# Antibody Fv variants against a bacterial toxin 50 domain

The target is a bacterial toxin 50 domain-containing protein from Pseudomonadota.

Target sequence: MPFYCIFITVSLDSLKGYVGTGQQVGKTEIGLPGSKERVNFNKNIGIYIDPVTGNQTPTTMGIIHYSKNGYHVVPAKPKE

Starting Fv, numbered sequentially along each chain: VH: QITLKESGPTLVKPTQTLTLTCTVSGFSLTFFNVHWIRQPPGKALEWLGVIAPYDEKGYNAAFMSRLTITKDNSKNQVVLTMNNMDPVDTATYYCARDDPYTESFVYWGQGTLVTVSS VL: DIQMTQSPSSLSASVGDRVTITCKASQDVYAFVAWYQQKPGKAPKLLIYDASDRYTGVPDRFSGSGYGTDFTFTISSLQPEDIATYFCQQHDNYRWTFGQGTKLEIK

Predicted starting complex, target first:
Amino acid sequence: MPFYCIFITVSLDSLKGYVGTGQQVGKTEIGLPGSKERVNFNKNIGIYIDPVTGNQTPTTMGIIHYSKNGYHVVPAKPKE
Amino acid sequence: QITLKESGPTLVKPTQTLTLTCTVSGFSLTFFNVHWIRQPPGKALEWLGVIAPYDEKGYNAAFMSRLTITKDNSKNQVVLTMNNMDPVDTATYYCARDDPYTESFVYWGQGTLVTVSS
Amino acid sequence: DIQMTQSPSSLSASVGDRVTITCKASQDVYAFVAWYQQKPGKAPKLLIYDASDRYTGVPDRFSGSGYGTDFTFTISSLQPEDIATYFCQQHDNYRWTFGQGTKLEIK
Repeated sequence: MPFYCIFITVSLDSLKGYVGTGQQVGKTEIGLPGSKERVNFNKNIGIYIDPVTGNQTPTTMGIIHYSKNGYHVVPAKPKE
Repeated sequence: QITLKESGPTLVKPTQTLTLTCTVSGFSLTFFNVHWIRQPPGKALEWLGVIAPYDEKGYNAAFMSRLTITKDNSKNQVVLTMNNMDPVDTATYYCARDDPYTESFVYWGQGTLVTVSS
Repeated sequence: DIQMTQSPSSLSASVGDRVTITCKASQDVYAFVAWYQQKPGKAPKLLIYDASDRYTGVPDRFSGSGYGTDFTFTISSLQPEDIATYFCQQHDNYRWTFGQGTKLEIK
């Protein structure tokens, strides 16, 4: 996704083993375009930027966003 | 606190070039997209274009021949330039930031009305 | 070029009424639809994203549903402060297109 890739610091191929293993987020069933799932990748995958404060934090957490052409990953708030 | 604010002229003559500046605060243009969206009085919102962190740009096809979006990351400014203005371009112009999770326009400027008339 | 067609273009309803607004996409946009509220003189405010998910702080009387091309926005019990214009918007294909809006008035 050309407009959203700057927050992920690893290749998507390195994350493919985690696809479909997370917790459903939202009402659309995991795997359908428009669905999301929360995943702990157990390694630093990028930078979470708090949407309110702007604070930047390394994270192992991501939200997988499913689309018609595959998926992309948005860094999510770190585990405590 | 995340804010966006549009500034520039409120009256433009036909054929002139419009230049609007969006000044942002509370987030970095190196990490977030900024969009320009306009609304003619009493009409639908029209998406104009977007500038992304690495200066990738997307434009609405209806406007791309006369529309340029640029930015200065260090000044927190996004600039809209629209050539050859016409009275039909009279609208309130907004800058807005999308959100990577919702992929929707969560943060909007207050908007600025630009009137194009003789 | 994905067009979003809203219906109706305007409506008038009483406090406490259930209000339904529909939006039809010219092609499959899956769940990639948002709904906005816009009050006079103000910027739009996001209410619903991903067709059915309420944004933070949005009252639960606002809801959305649909998948594919046909989308519905509902206010379960209309309140006086809900006077506004409501827009659907799709964000599939990195193109952002809006419906023409529905002007809601309270009689």

Every structure and every gain or loss in binding described here is a computational prediction, untested by experiment.

## Heavy Phe31Leu + heavy Tyr101Leu

This mutant outperforms the starting design in silico and becomes the template. In CDR-H1, Leu31 covers target Phe7, Ile49 and Gln56 as the phenylalanine does. In CDR-H3, Leu101 gives up the tyrosine's packing against target Val25, Lys36 and Ile63 but keeps its backbone hydrogen bond to Lys36. Meanwhile, heavy Phe32 gains contact with target Tyr4 and Pro51, and the backbone of heavy Asn33 bonds to Tyr4. Neither replaced ring appears essential.

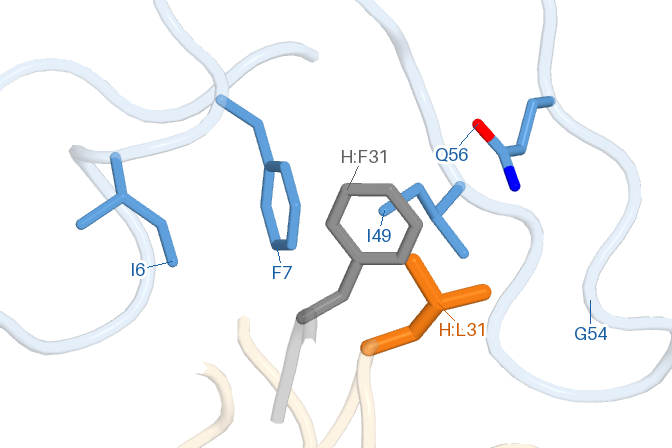
Heavy Phe31Leu, with the old side chain gray, the new one orange and target residues including Phe7, Ile49 and Gln56 blue. These views use one predicted model apiece and draw its polar contacts as dashes; a bond that most other predictions lack is treated as absent in the text.

## Heavy Asp99Asn + heavy Leu101Asn

The pair underperforms the template by a wide margin in silico and is dropped. In the template's CDR-H3, Asp99 only grazes target Tyr4 and Pro51, and Leu101 holds target Lys36 through its backbone. The mutant cannot be placed reliably on the target, so contacts do not explain the loss.

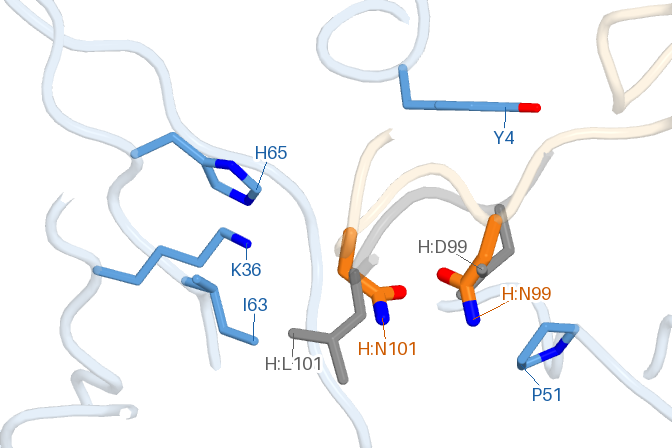
Heavy Asp99Asn + heavy Leu101Asn laid onto the template's pose, near target Tyr4, Lys36 and Pro51.

## Heavy Asp98Tyr + light Asn93Glu

In silico, this mutant underperforms, and the template stands. Asp98 in CDR-H3 packs against target Tyr4 and hydrogen-bonds to it, whereas the bulkier tyrosine merely brushes target Cys5. Heavy Phe32 and Asn33 also lose contacts with Tyr4. Glu93 in CDR-L3 gains a salt bridge to target Lys68, which apparently does not make up for that disturbance.

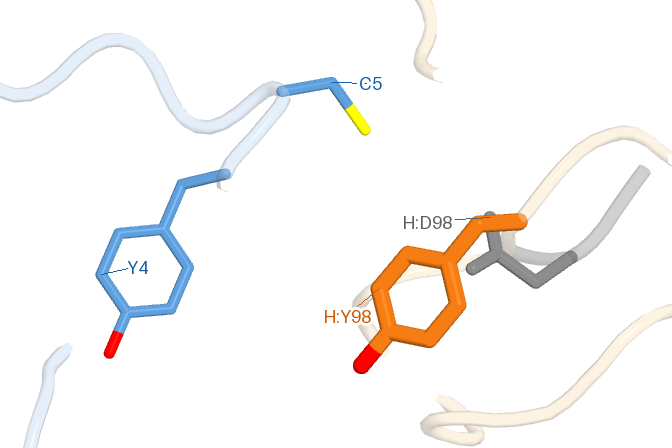
Heavy Asp98Tyr beside target Tyr4 and Cys5.

## Heavy Asn33Glu + light Tyr94Asp

These substitutions underperform in silico and are not kept. Glu33 in CDR-H1 still lies against target Phe3 and Tyr4 but lacks the asparagine's hydrogen bonds to Tyr4. In CDR-L3, Asp94 loses the tyrosine's contact with target Met1 and Pro2. Two carboxylates are probably a poor match for these largely nonpolar N-terminal side chains.

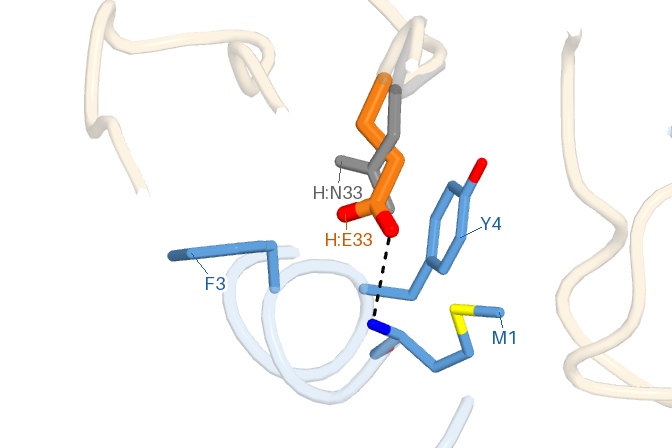
Heavy Asn33Glu with target Met1, Phe3 and Tyr4.

## Heavy Asp98Tyr + heavy Pro100Phe

The mutant underperforms in silico, leaving the template unchanged. Both original CDR-H3 residues touch target Tyr4. The new rings settle against target Phe3 instead, with heavy Phe100 also reaching target Val74. The hydrogen bonds from heavy Asp98 and Asn33 to Tyr4 disappear, suggesting that extra hydrophobic surface is a poor exchange for them.

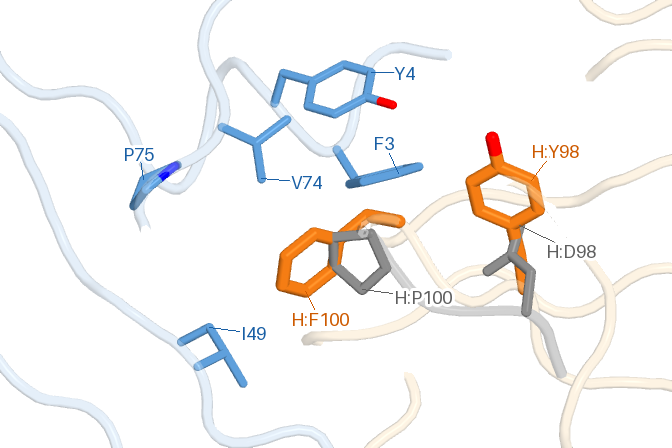
Heavy Asp98Tyr + heavy Pro100Phe among target Phe3, Tyr4 and Val74.

## Heavy Asp99Asn + light Val33Phe

This pair outperforms the template in silico, and both substitutions carry forward. Heavy Asn99 skims target Tyr4 and Pro51 just as the aspartate does, and light position 33 in CDR-L1 has no lasting target contact with either side chain. Heavy Glu103 loses its packing against target His65. The contacts do not account for the gain, which might come from removing a charge or from altered packing within the Fv.

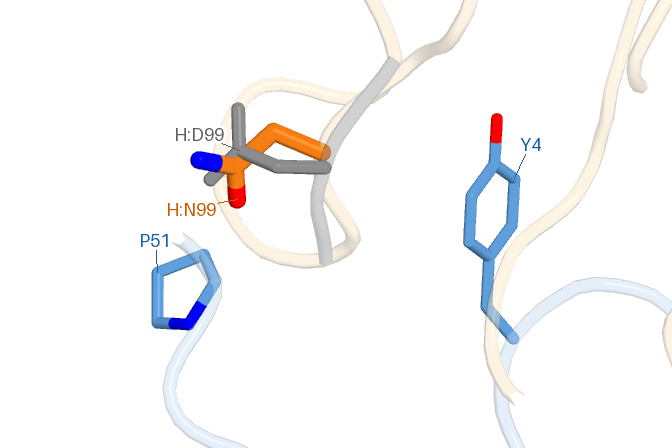
Heavy Asp99Asn near target Tyr4 and Pro51.

## Heavy Tyr54Asp + light Asp53Ser

In silico the mutant outperforms the template and replaces it. Asp54 in CDR-H2 retains the tyrosine's contact with target Ile6, so that contact needs no ring. Ser53 in CDR-L2 stays at the fringe of target Gly26. In effect, a negative charge moves from the light chain to the heavy, but the unchanged contacts leave the cause of the gain open.

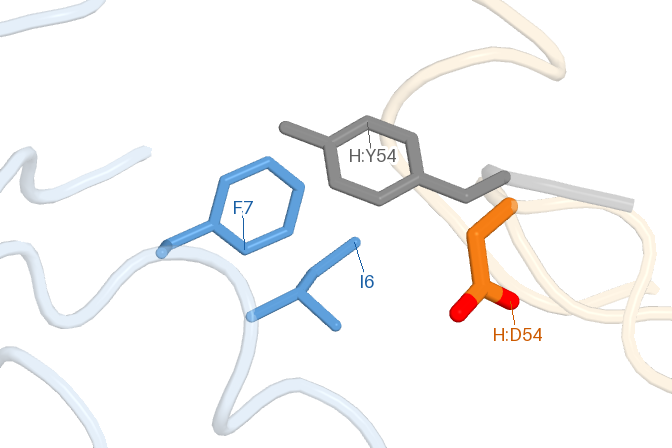
Heavy Tyr54Asp beside target Ile6 and Phe7.

## Light Asp50Phe + light Ser52Ile

This CDR-L2 mutant underperforms severely in silico and is set aside. In the template, light Asp50 forms a salt bridge with target Lys36, and light Ser52 rests against target Lys27. No dependable pose emerges for the mutant. A plausible cause is that two hydrophobic side chains offer these lysines no polar partner.

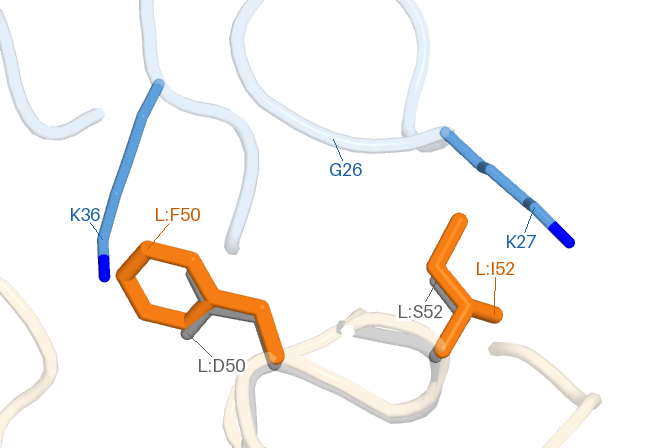
Light Asp50Phe + light Ser52Ile laid onto the template's pose, with target Gly26, Lys27 and Lys36.

## Heavy Asn33His + heavy Tyr107Asn

The template stays, as this mutant greatly underperforms it in silico. Heavy His33 keeps the packing against target Phe3 and Tyr4 but loses the hydrogen bonds to Tyr4, perhaps because its ring cannot reproduce the small amide's geometry. In CDR-H3, Asn107 gives up the tyrosine's faint contact with target Pro51 and Val52. Heavy-chain packing against target Ile6, Phe7 and Gln56 also thins.

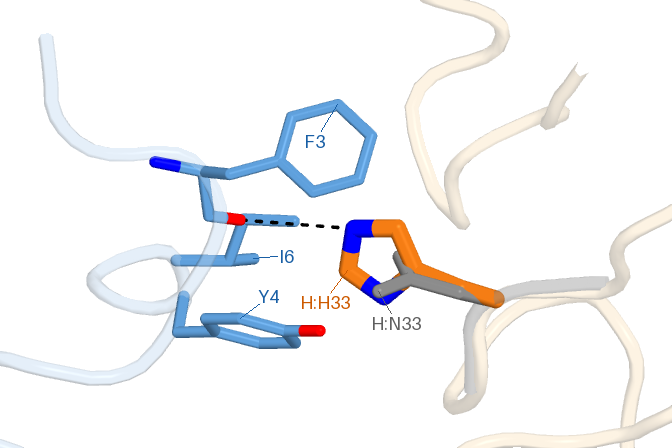
Heavy Asn33His with target Phe3, Tyr4 and Ile6.

## Heavy Arg97Gln + light Asn93Phe

The combination underperforms sharply in silico and is discarded. Arg97, at the base of CDR-H3, hydrogen-bonds to the backbone of target Pro51, while the shorter glutamine makes no stable contact. Heavy Phe32 also comes away from target Tyr4 and Pro51. Light Phe93, like the asparagine, only grazes target Lys68, so the arginine's removal is the likelier cause, though it is not tested alone.

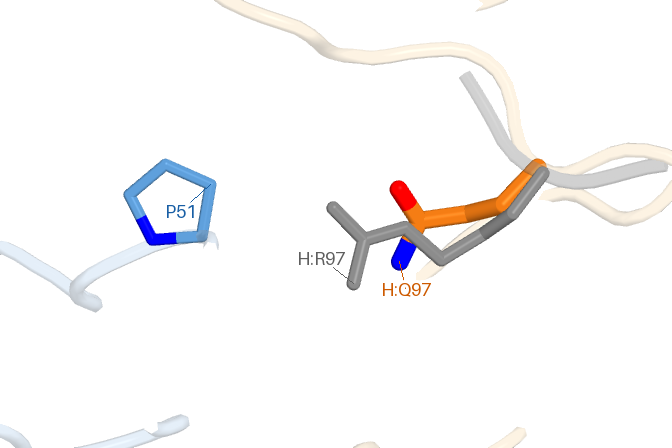
Heavy Arg97Gln next to target Pro51.

## Heavy Arg97Trp + light Ser52Gly

In silico, this mutant underperforms by a large margin and is not retained. Heavy Trp97 reaches target Pro51 but replaces the hydrogen bond with packing, and heavy Phe32 again loses target Tyr4. Light Gly52 keeps only a trace of the serine's contact with target Lys27. Together with the glutamine result, this suggests that neither bulk nor polarity alone replaces arginine's long hydrogen-bond donor.

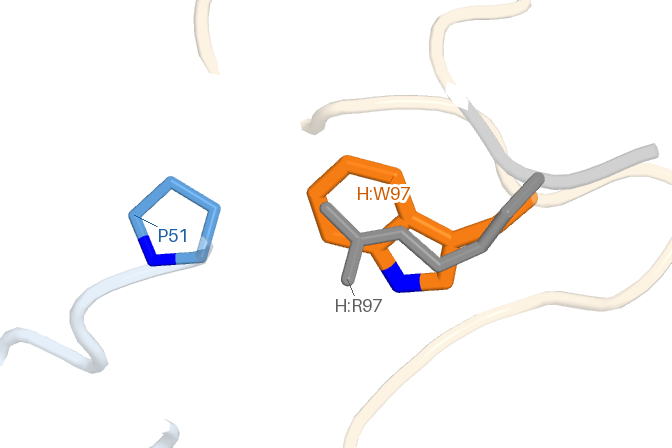
Heavy Arg97Trp next to target Pro51.

## Heavy Phe32Thr + heavy Asp98Phe

This mutant strongly underperforms in silico, so the template remains. There, heavy Phe32 packs against target Tyr4, Ile49 and Pro51, and heavy Asp98 hydrogen-bonds to Tyr4. The mutant's placement is too uncertain to assign contacts. Threonine offers less nonpolar surface and a phenylalanine side chain cannot make that bond, so both supports for Tyr4 may be weakened.

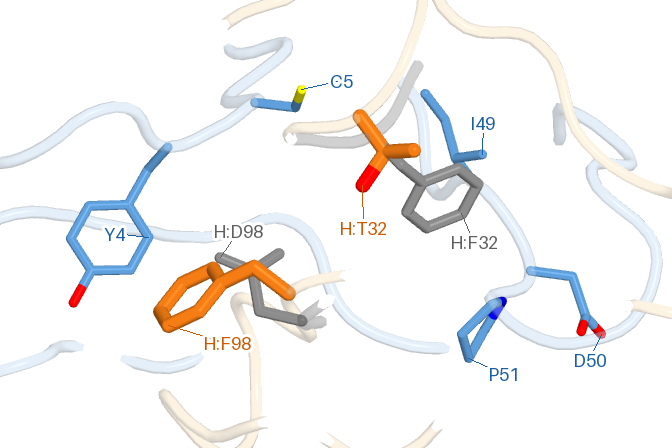
Heavy Phe32Thr + heavy Asp98Phe with target Tyr4, Ile49 and Pro51.

## Heavy Asn33Glu + light Tyr94Asp on the current template

In this background the pair underperforms heavily in silico and is again dropped. Heavy Glu33 keeps a backbone hydrogen bond to target Tyr4, but loses the side-chain bond and shifts its packing from target Phe3 and Tyr4 to Met1. Light Asp94 scarcely reaches Met1, whereas the tyrosine covers target Met1, Pro2 and Phe3. A new salt bridge from heavy Glu103 to target Lys36 does not rescue the mutant.

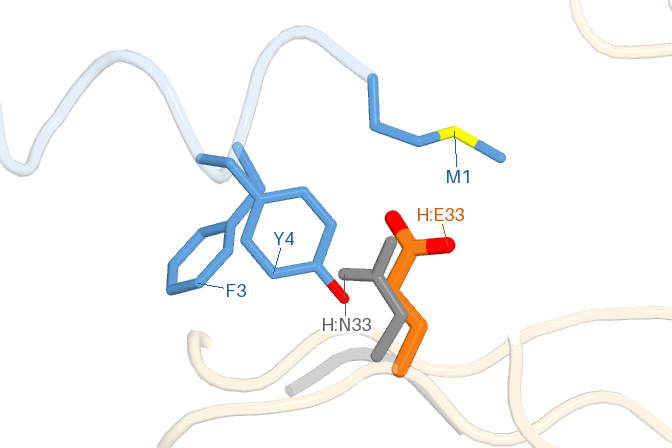
Heavy Asn33Glu near target Met1, Phe3 and Tyr4.

## Heavy Tyr107Arg + light Tyr30Asn

These substitutions greatly underperform the template in silico and go no further. Tyr30 in CDR-L1 spans target Pro33 and Lys68, while the smaller asparagine touches only Pro33. Heavy Arg107 loses the tyrosine's glancing contact with target Pro51 and Val52, and heavy Asn33 loses a hydrogen bond to target Tyr4. Either missing ring could contribute.

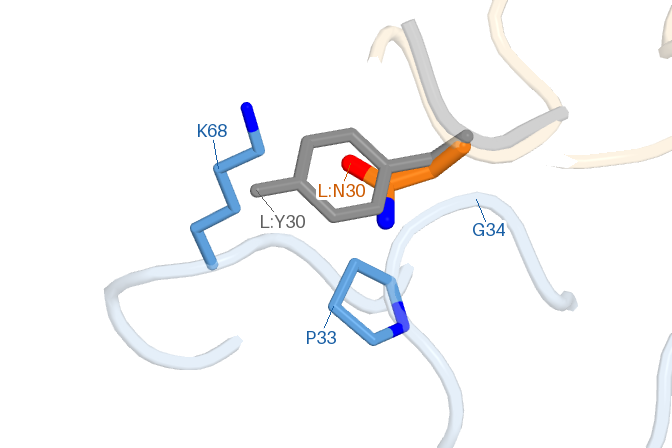
Light Tyr30Asn beside target Pro33, Gly34 and Lys68.

## Light Asp50Glu + light Tyr94Phe

This conservative pair underperforms steeply in silico and is rejected. Light Glu50 preserves the salt bridge to target Lys36 and trades packing there for a hydrogen bond to target Thr28. Light Phe94 covers target Met1, Pro2 and Phe3 as the tyrosine does. The contacts do not explain so large a loss, although the acid's length or the tyrosine's hydroxyl may matter.

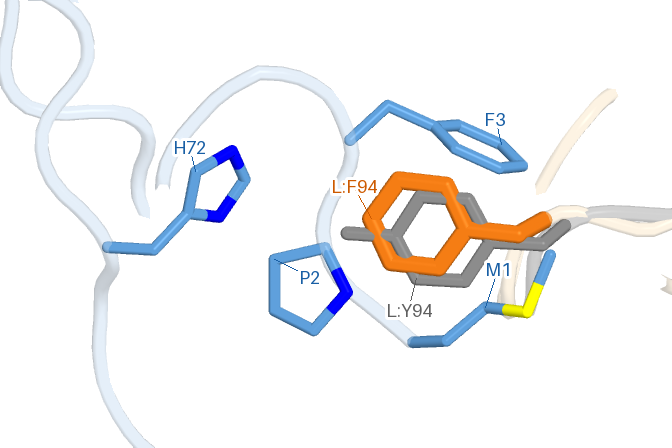
Light Tyr94Phe with target Met1, Pro2 and Phe3.

## Heavy Pro100Ala + heavy Leu101Asn

The mutant outperforms in silico and becomes the template. Heavy Ala100 contacts target Val74, where the proline lies against target Tyr4. Heavy Asn101 keeps the backbone hydrogen bond to target Lys36 and adds one through its amide. Heavy Glu103 now packs against Tyr4 and heavy Phe32 leaves it, while heavy Asn33 switches its hydrogen bonding to the backbone of target Phe3.

Heavy Asn99 and Asn101, which fare poorly together in an earlier mutant, are now both present. Removing the proline between them may let the loop accommodate them, but the template also differs elsewhere.

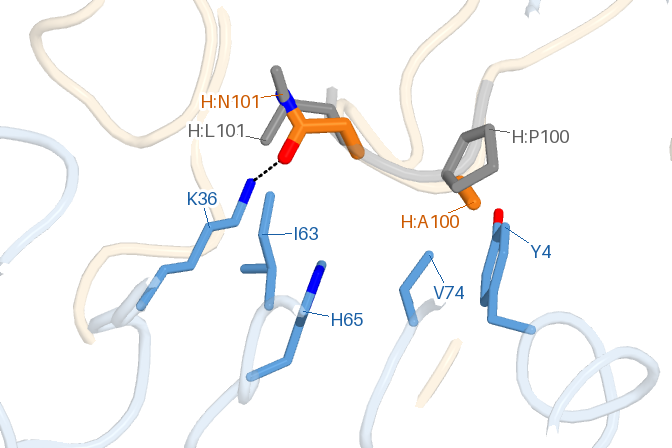
Heavy Pro100Ala + heavy Leu101Asn among target Tyr4, Lys36 and Val74.

## Heavy Glu56Ile + light Tyr30Phe

In silico the pair underperforms severely, and neither substitution is kept. In the template, Glu56 in CDR-H2 lies against target Pro2 and Phe3, and light Tyr30 against target Pro33 and Lys68. Both substitutions remove polar groups, but without a reliable pose the loss cannot be traced to a contact.

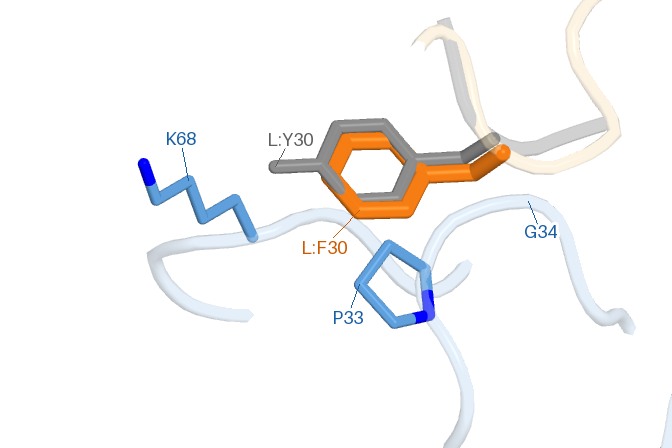
Light Tyr30Phe laid onto the template's pose, near target Pro33, Gly34 and Lys68.

## Heavy Asn33Ile + heavy Glu103Met

This mutant underperforms by a wide margin in silico, and the template holds. Heavy Ile33 packs against target Phe3 and Tyr4, but its side chain cannot make the asparagine's bond to the Phe3 backbone. Heavy Met103 touches Tyr4 as the glutamate does, and heavy Asn101 loses its side-chain bond to target Lys36. Added packing again seems not to repay lost hydrogen bonds.

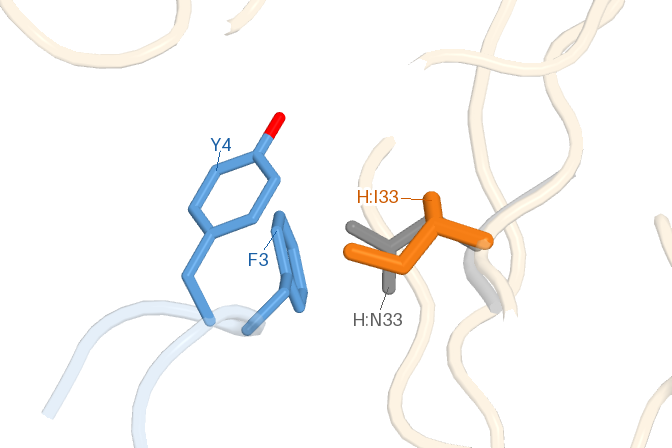
Heavy Asn33Ile with target Phe3 and Tyr4.

## The resulting design

The best design carries heavy Phe31Leu + Tyr54Asp + Asp99Asn + Pro100Ala + Tyr101Asn and light Val33Phe + Asp53Ser. It far outperforms the start in silico, and its interface is predicted with confidence.

Final sequence: VH: QITLKESGPTLVKPTQTLTLTCTVSGFSLTLFNVHWIRQPPGKALEWLGVIAPDDEKGYNAAFMSRLTITKDNSKNQVVLTMNNMDPVDTATYYCARDNANTESFVYWGQGTLVTVSS VL: DIQMTQSPSSLSASVGDRVTITCKASQDVYAFFAWYQQKPGKAPKLLIYDASSRYTGVPDRFSGSGYGTDFTFTISSLQPEDIATYFCQQHDNYRWTFGQGTKLEIK

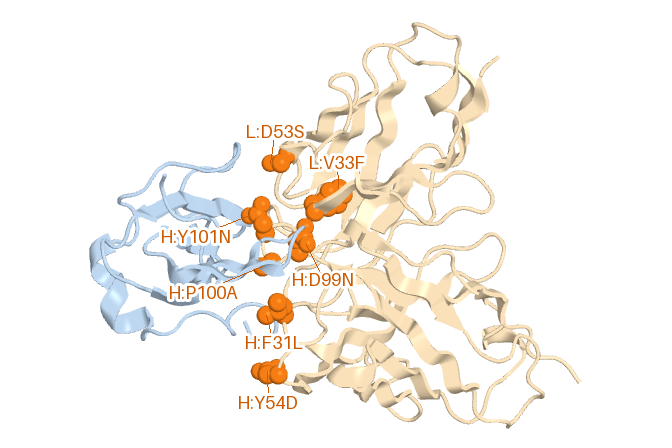
The final complex, with the target pale blue, the binder pale orange and side chains that differ from the start as orange spheres.

## What this target wants from a binder

The predictions favor a mixed polar and aromatic grip on the target's N-terminus. Heavy Asn33 supplies a small amide beside target Phe3, heavy Asp98 a short acid bonded to target Tyr4, and light Tyr94 a ring across target Met1 to Tyr4. Nearby, heavy Leu31 and Phe32 give hydrophobic cover to target Ile49, and heavy Arg97 reaches the backbone of target Pro51.

At target Lys36, the favored partners are polar: light Asp50 for a salt bridge and, when accompanied by heavy Ala100, heavy Asn101 for hydrogen bonds. Light Tyr30 spans target Pro33 and Lys68. Aromatic rings appear dispensable at heavy 31, 54 and 101.

The predictions disfavor aromatics at heavy 98, an acid at light 94, and replacing heavy Asn33, heavy Arg97, light Tyr30 or light Asp50. Because the substitutions come in pairs, each single-position preference is an inference. Overall, the modelled binding favors keeping well-placed hydrogen bonds and the salt bridge over trading them for hydrophobic bulk.